# Reshaping a nanobody against a DUF1508 protein

The target is a DUF1508 domain-containing protein from Clostridiaceae, and the sequence shown may be just one domain of it.

Target sequence: MAFFQVKLNPSGRFYFVFCHQEDFSMVSRSYADRAQLEESIVQLRKFSDLYEIIDRHPPAFYPCFLIHKECSGQVFFQAYGLKGDLIMTSMPFHTLAECQKAIAALKQRAKDSKVQDLT

The site in question combines helices, strands and loops, with both hydrophobic and charged side chains. The binder is a 115-residue nanobody, numbered sequentially rather than by an antibody scheme.

Starting nanobody: EVQLVESGGGLVQAGESLRLSCAASGSLSSSYRMGWYRQPPGKQREGVAAINSSGYVVYAESVKGRFAISKANAKNTVYLQMNSLRPEDTAVYYCKVSSGFRSYWGQGTQVTVSS

Predicted complex (target, then binder):
Amino acid sequence: MAFFQVKLNPSGRFYFVFCHQEDFSMVSRSYADRAQLEESIVQLRKFSDLYEIIDRHPPAFYPCFLIHKECSGQVFFQAYGLKGDLIMTSMPFHTLAECQKAIAALKQRAKDSKVQDLT
Amino acid sequence: EVQLVESGGGLVQAGESLRLSCAASGSLSSSYRMGWYRQPPGKQREGVAAINSSGYVVYAESVKGRFAISKANAKNTVYLQMNSLRPEDTAVYYCKVSSGFRSYWGQGTQVTVSS
């Protein structure tokens, strides 16, 4: 089961999460404007399977998922859109394999994922 | 397993055109990505263009307006039309296919653009 949820943070700004198999770790940046948030969801639904997976800076190809490895050994990713803008940051995963599976789930499921409005 | 056969590389002068092709054999999932990467001499491999099973395309900024990616669905084949070639486009070009959770790379084809 995969879906997007649209929410408000305590500051009143919009954000969304992508949920796959009860994993809610994939969180968007905040938006002042719901329309901009909706455009980012549409972009992920249409283009996420085209995103390059990169583990080095700077990205030479947008759009992309950029994998970060922390000193702790934890791994997370960021999604950068067609214009090189940050769309989403994941919470840390314990392993690279878990991070890669989360990216793969987004790439394969986003196009068919419904949007739940929880605002 | 998926196997990739690349063709169309060669030596051309600046301003000329080439068309690369990449044929995928084997089973592709209904949701796949095919694309082209290049490795210039002494540099890291970089993405050039990609197309998904729905026909949406993306391009690297350095090639927008000059290169065009397309596919022939019946043949599981992707093409890269490269127009207005420049010496900086000189590289080994690799086809990549992502299907399911697996990715497959071609062996590469050399493109050399002389001034």
């Amino acid at each position: 089961m995969a879906f997007f949820q649209v929410k408000l943070n305590p500051s009143g700004r919009f954000y969304f999460v992508f949920c796959h198999q009860e994993d809610f770790s994939m969180v968007s940046r905040s938006y002042a404007d719901r329309a901009q948030l909706e455009e980012s969801i549409v972009q992920l639904r249409k283009f996420s399977d085209l995103y390059e997976i990169i583990d080095r800076h700077p990205p030479a190809f947008y759009p992309c998922f950029l994998i970060h490895k922390e000193c702790s050994g934890q791994v997370f990713f960021q999604a950068y859109g067609l214009k090189g803008d940050l769309i989403m940051t994941s919470m840390p995963f314990h392993t690279l394999a878990e991070c890669q599976k989360a990216i793969a789930a987004l790439k394969q499921r986003a196009k068919d994922s419904k949007v739940q409005d929880l605002t | 397993e998926v196997q990739l056969v690349e063709s169309g590389g060669g030596l051309v002068q600046a301003g000329e055109s080439l068309r690369l092709s990449c044929a995928a054999s084997g089973s592709l999932s209904s949701s796949y990505r095919m694309g082209w990467y290049r490795q210039p001499p002494g540099k890291q491999r970089e993405g050039v263009a990609a197309i998904n099973s729905s026909g949406y395309v993306v391009y690297a900024e350095s090639v927008k307006g000059r290169f065009a990616i397309s596919k022939a669905n019946a043949k599981n084949t992707v093409y890269l039309q490269m127009n207005s070639l420049r010496p900086e486009d000189t590289a080994v070009y690799y086809c990549k296919v992502s299907s399911g959770f697996r990715s497959y790379w071609g062996q590469g084809t050399q493109v050399t653009v002389s001034s």

All structures and changes in binding described here are computed, not measured. Each design is compared with the reference, the best one so far, and mutations are always in the nanobody.

## Design 1: Y59->V/G100->R

Problem: The starting nanobody has no reliable placement on the target, so its contacts are unknown. What do a smaller side chain in CDR2 and a positive charge in CDR3 do?

Solution: The design scores below the reference. Its placement is also uncertain, so contacts offer no explanation.

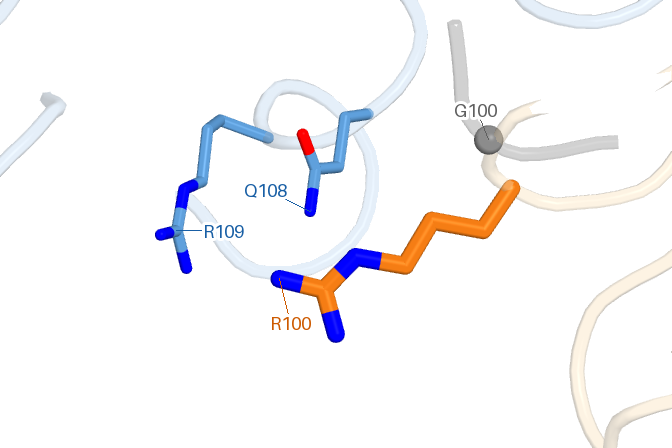
G100->R near target Q108 and R109, with the old side chain gray, the new one orange and target residues blue. Only one of the repeated predictions is pictured each time, with dashes for its possible hydrogen bonds; the discussion ignores those that don't recur across predictions.

## Design 2: I51->L/F101->L

Problem: Neither I51 in CDR2 nor F101 in CDR3 has known partners. How does leucine fare at both?

Solution: It ranks lower, again without a dependable binding geometry to interpret.

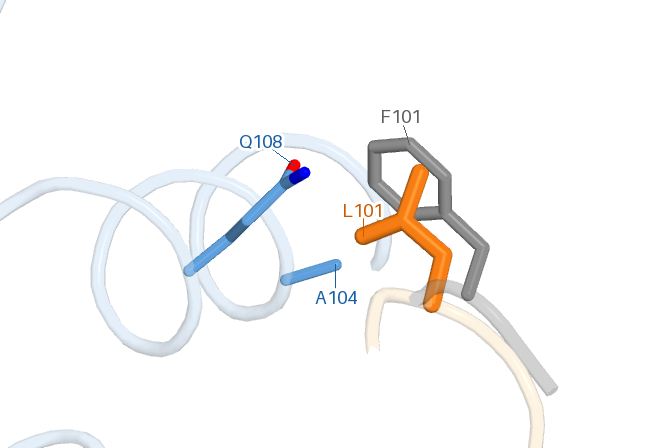
F101->L near target A104 and Q108.

## Design 3: S31->V/N52->S/V57->T/V58->I

Problem: One CDR1 residue and three CDR2 residues change, none with established contacts. What follows?

Solution: Predicted affinity rises sharply, and this becomes the reference, with all four mutations. V31 lies against target K107 and Q108. S52 hydrogen-bonds to target D49 and contacts L50, which T57 grazes. I58 rests on target L50 and F61. A polar anchor beside a hydrophobic contact plausibly settles the complex, though no single mutation can be credited.

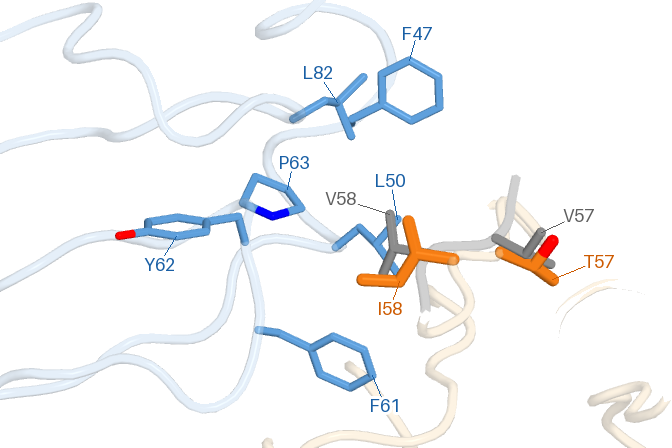
V58->I/V57->T with target F47, L50, F61, Y62, P63 and L82.

## Design 4: Y56->D/F101->L

Problem: Y56 leans on target K46 and F47, and F101 on target Q100, K101 and A104. What happens without these two rings?

Solution: The modelled interaction gets much weaker, and the placement becomes uncertain. This arrangement may depend on one or both aromatic contacts.

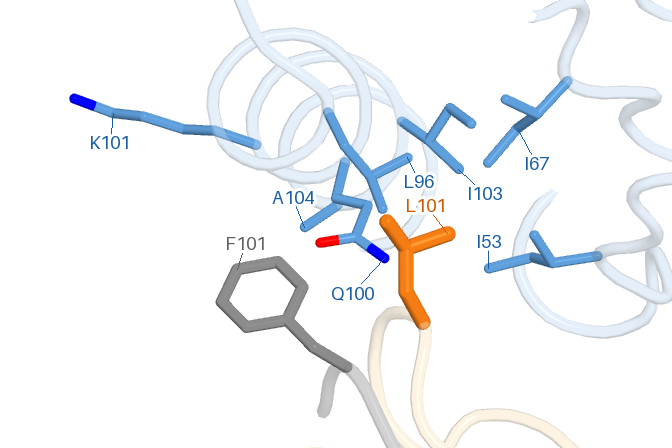
F101->L, overlaid on the earlier pose, with target I53, I67, L96, Q100, K101 and A104.

## Design 5: R33->G/A50->I/Y56->S/T57->N

Problem: R33 in CDR1 hydrogen-bonds to the backbone of target L50 and contacts L50 and E52. In CDR2, A50 brushes target L50 and F61, Y56 meets target K46 and F47, and T57 skims target L50. How does this set fare?

Solution: It scores far below the reference, with no trustworthy pose. Glycine cannot supply arginine's side-chain hydrogen bond, one plausible cost among several.

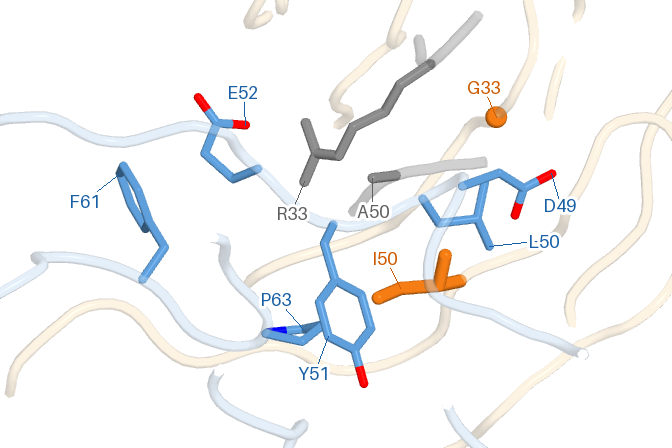
R33->G/A50->I with target D49, L50, Y51, E52, F61 and P63.

## Design 6: Y32->V/S54->V/Y56->D/Y59->T

Problem: S54 hydrogen-bonds to target D49 through both backbone and side chain, and Y56 contacts target K46 and F47. Y32 and Y59 lightly touch target D49 and F61, respectively. What is the effect?

Solution: The set is predicted to be strongly deleterious and leaves the docking unresolved. Losing a hydroxyl next to target D49 while adding a negative charge nearby may contribute.

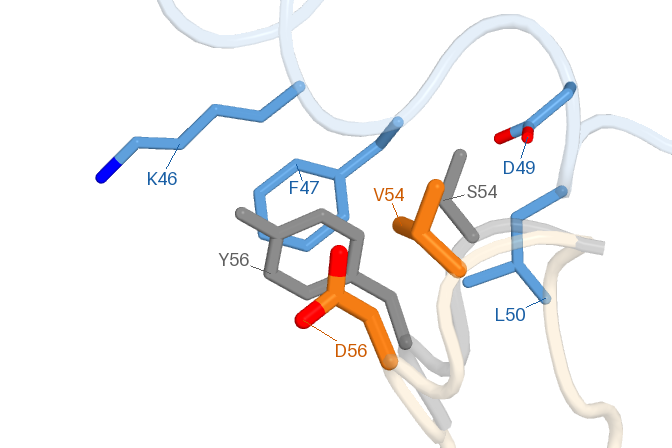
Y56->D/S54->V, overlaid on the earlier pose, with target K46, F47, D49 and L50.

## Design 7: S52->N/G100->L

Problem: S52 hydrogen-bonds to target D49 and sits against D49 and L50, while G100 has no consistent partner. What do larger residues do here?

Solution: Predicted affinity falls steeply, and no reliable pose emerges. Asparagine can still donate a hydrogen bond, so lost CDR3 flexibility is one suspect, but the two effects cannot be separated.

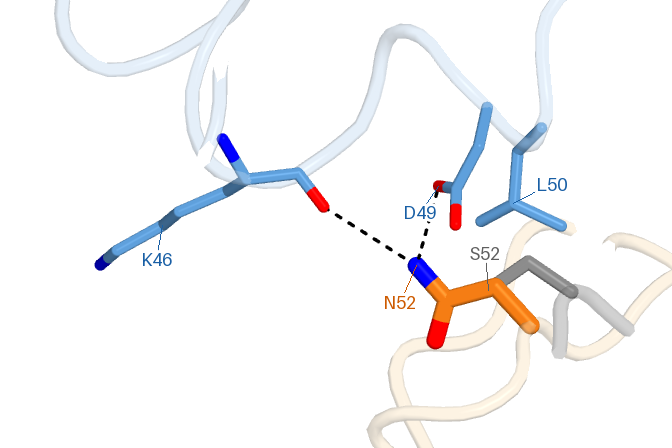
S52->N with target K46, D49 and L50.

## Design 8: S52->N/Y56->D/F101->L/R102->T

Problem: S52 bonds to target D49, Y56 contacts target K46 and F47, and F101 contacts target Q100, K101 and A104. R102 has no lasting contact. How does this combination rank?

Solution: It ranks higher and becomes the reference, carrying all four mutations forward. L101 nestles among target I53, I54, D55, I67, L96 and Q100, a largely hydrophobic patch that seems to suit leucine. N52 keeps the bond to target D49. D56 contacts target L50, although it lies near the like-charged D49. T102 has no regular partner.

Elsewhere, I58 gains target F47 and L82, and A50 settles against target F61. V31 leaves target K107 and Q108, and R33 stops resting on target L50. The other three mutations all appeared in lower-ranked designs, so the gain probably depends on the combination, perhaps on removing R102.

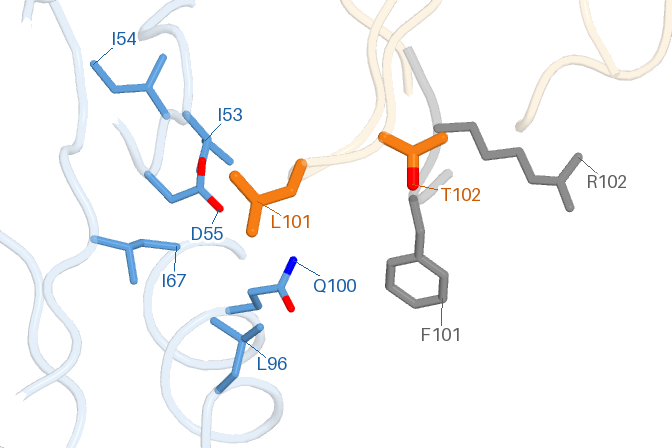
F101->L/R102->T, with the old binder overlaid on the new pose, beside target I53, I54, D55, I67, L96 and Q100.

## Design 9: S54->G/D56->I/G100->L/L101->F

Problem: S54 now has no stable contact, D56 sits by target D49 and L50, G100 grazes target I53, and L101 occupies the patch around target I67. Which way does affinity move in the model?

Solution: It falls. I56 contacts target F47 and L50, L100 reaches target A104, and G54 stays unengaged. Of leucine's partners, F101 keeps only target I53 and Q100, and I58 loses target L82. These losses may outweigh the gains, which include Y32 meeting target D49 and K107.

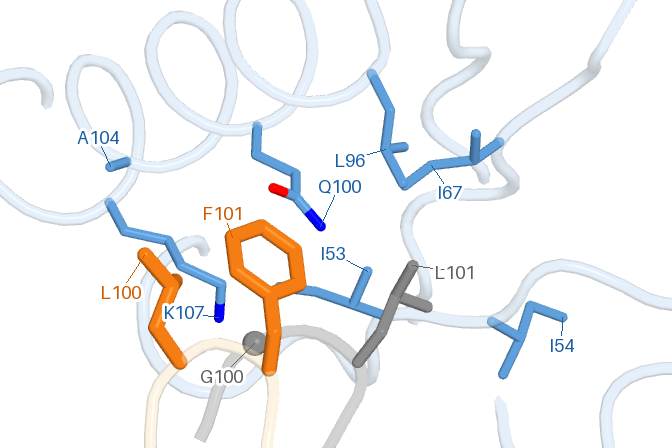
L101->F/G100->L with target I53, I54, I67, L96, Q100, A104 and K107.

## Design 10: N52->K/T57->R/K96->R/L101->D

Problem: N52 bonds to target D49, and T57 brushes target F47 and L50. In CDR3, K96 forms a salt bridge with target E52, and L101 sits in its patch. What do these charged replacements bring?

Solution: The design ranks far lower and cannot be placed with confidence. Aspartate among hydrophobic residues and near target D55 is a likely liability, though the other mutations may share the blame.

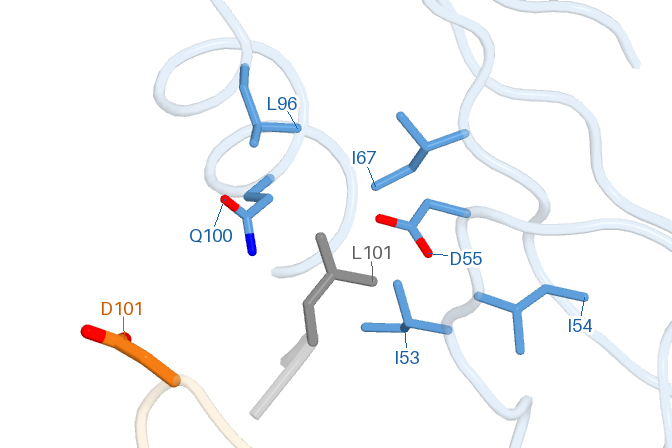
L101->D, overlaid on the earlier pose, with target I53, I54, D55, I67, L96 and Q100.

## Design 11: Y32->I/G100->L

Problem: Y32 has no persistent partner, and G100 only skims target I53. How do two aliphatic side chains fare?

Solution: The modelled interaction gets weaker. I32 grazes target D49 and K107, L100 contacts target A104 and Q108, and R33 gains a salt bridge with target E52. However, framework Y37 loses target A60 and F61, suggesting that contacts gained at one edge cost others across the interface.

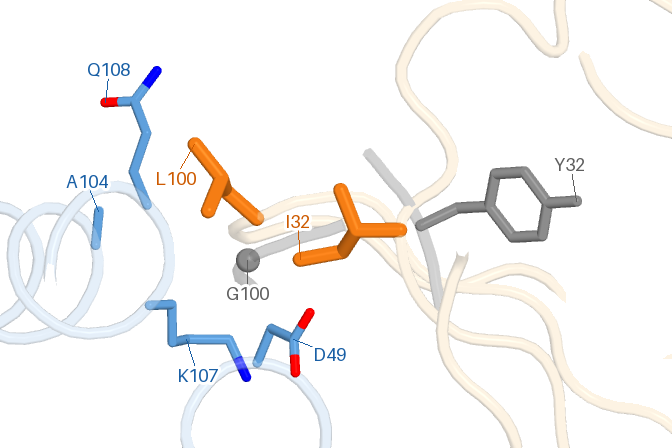
G100->L/Y32->I, with the old binder overlaid on the new pose, beside target D49, A104, K107 and Q108.

## Design 12: V31->S/S99->H

Problem: Neither V31 in CDR1 nor S99 in CDR3 holds a contact with the target. Does changing them matter?

Solution: The pair is predicted to be beneficial, and both mutations enter the reference. Neither new residue engages the target consistently, so contacts do not explain the gain.

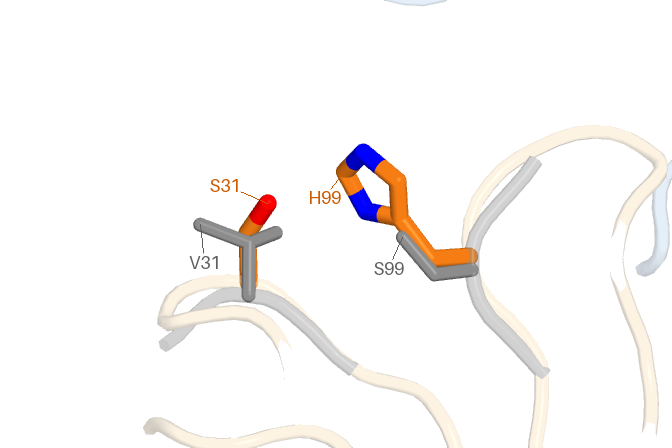
V31->S/S99->H, with no target residue close enough to draw.

## Design 13: R33->Y/N52->Y/I58->L/L101->F

Problem: R33 bonds to the backbone of target L50 and contacts E52, and N52 bonds to target D49. I58 touches target F47, L50, F61, P63 and L82, while L101 occupies its patch. What do three rings and an isomer do?

Solution: The design scores well below the reference, and its pose is undetermined. Four interface residues change together, so disrupted hydrogen bonds and poorer shape fit are both plausible.

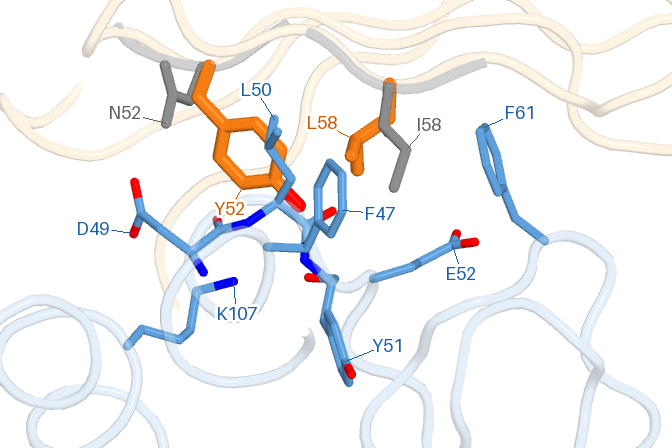
I58->L/N52->Y, overlaid on the earlier pose, with target F47, D49, L50, Y51, E52, F61 and K107.

## Design 14: R33->V/I58->A/G100->R/L101->F

Problem: R33 engages target L50 and E52, G100 brushes target I53, and I58 and L101 sit in their hydrophobic patches. What if the first and third shrink while the others grow?

Solution: Predicted affinity drops greatly, and the nanobody docks differently. V33 contacts target F47 and L50, A58 keeps only target F47, F101 moves to target Q108, and R100 finds no steady partner. Both hydrophobic anchors appear largely lost.

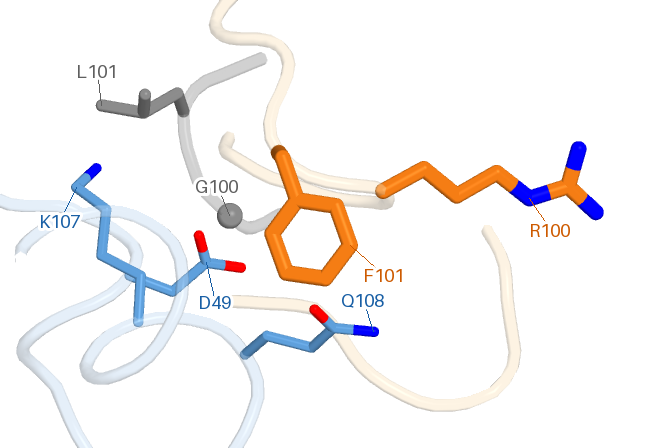
L101->F/G100->R, with the old binder overlaid on the new pose, beside target D49, K107 and Q108.

## Design 15: R33->F/I58->V

Problem: R33 bonds to the backbone of target L50, and I58 spans the patch around target F61. How do a ring and a slightly shorter branch compare?

Solution: They rank much lower, and the pose shifts. F33 lies against target F47, D49, L50 and K111 without the hydrogen bond. V58 retains only target F47 and L82, and Y37 loses target E52 and A60. Either mutation could be displacing the nanobody.

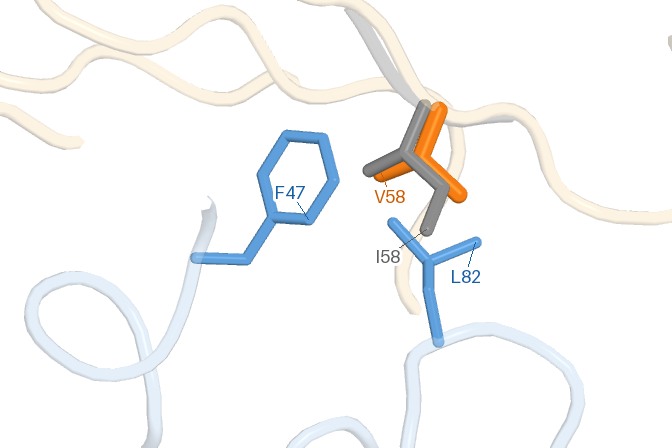
I58->V, with the old binder overlaid on the new pose, beside target F47 and L82.

## Design 16: R33->Y/G100->T

Problem: R33 holds the backbone of target L50 and lies along E52, while G100 grazes target I53. What do two hydroxyl-bearing residues do?

Solution: The modelled interaction becomes far weaker, with no dependable placement. Tyrosine may not reproduce arginine's reach and charge, and threonine may stiffen CDR3.

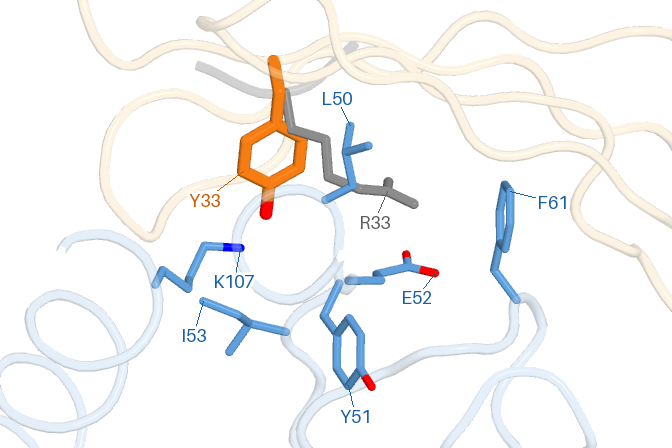
R33->Y, overlaid on the earlier pose, with target L50, Y51, E52, I53, F61 and K107.

## What this target wants

The best overall is design 12, which ranks far above the start and has a moderately confident predicted interface. Positions 31 and 52 have reverted, leaving Y56->D/V57->T/V58->I/S99->H/F101->L/R102->T.

Final nanobody: EVQLVESGGGLVQAGESLRLSCAASGSLSSSYRMGWYRQPPGKQREGVAAINSSGDTIYAESVKGRFAISKANAKNTVYLQMNSLRPEDTAVYYCKVSHGLTSYWGQGTQVTVSS

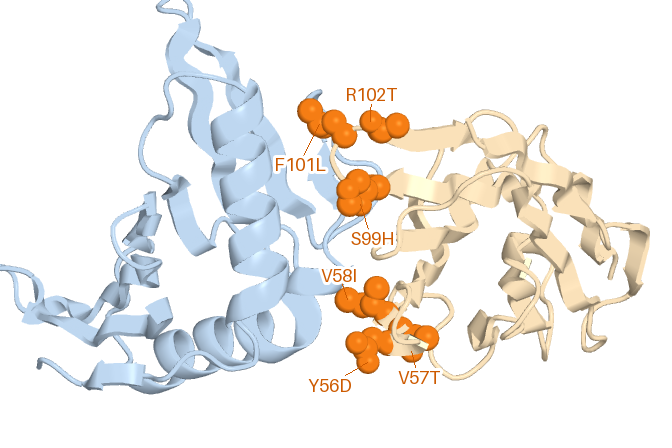
The final complex, with the target pale blue, the nanobody pale orange and side chains that differ from the start as orange spheres.

The predictions favor two aliphatic anchors: I58 against target F47, L50, F61, P63 and L82, and L101 against the patch lined by target I53, I54, I67 and L96. Small A50 adds contact with target F61, and D56 with target L50.

They also favor polar partners for the target's acids and exposed backbone. N52 donates a hydrogen bond to target D49, as serine did earlier. K96 pairs with target E52, and R33 lies along that glutamate while bonding to the backbone of target L50. The framework takes part too: Y37 bonds to target E52 and contacts A60 and F61, while G47 makes a backbone-to-backbone bond with target A60.

In this final arrangement, the predictions disfavor replacing R33, altering I58, giving G100 a side chain, or putting phenylalanine or aspartate at nanobody position 101. None of these mutations was tested alone, so they are best read as patterns that depend on their neighbors.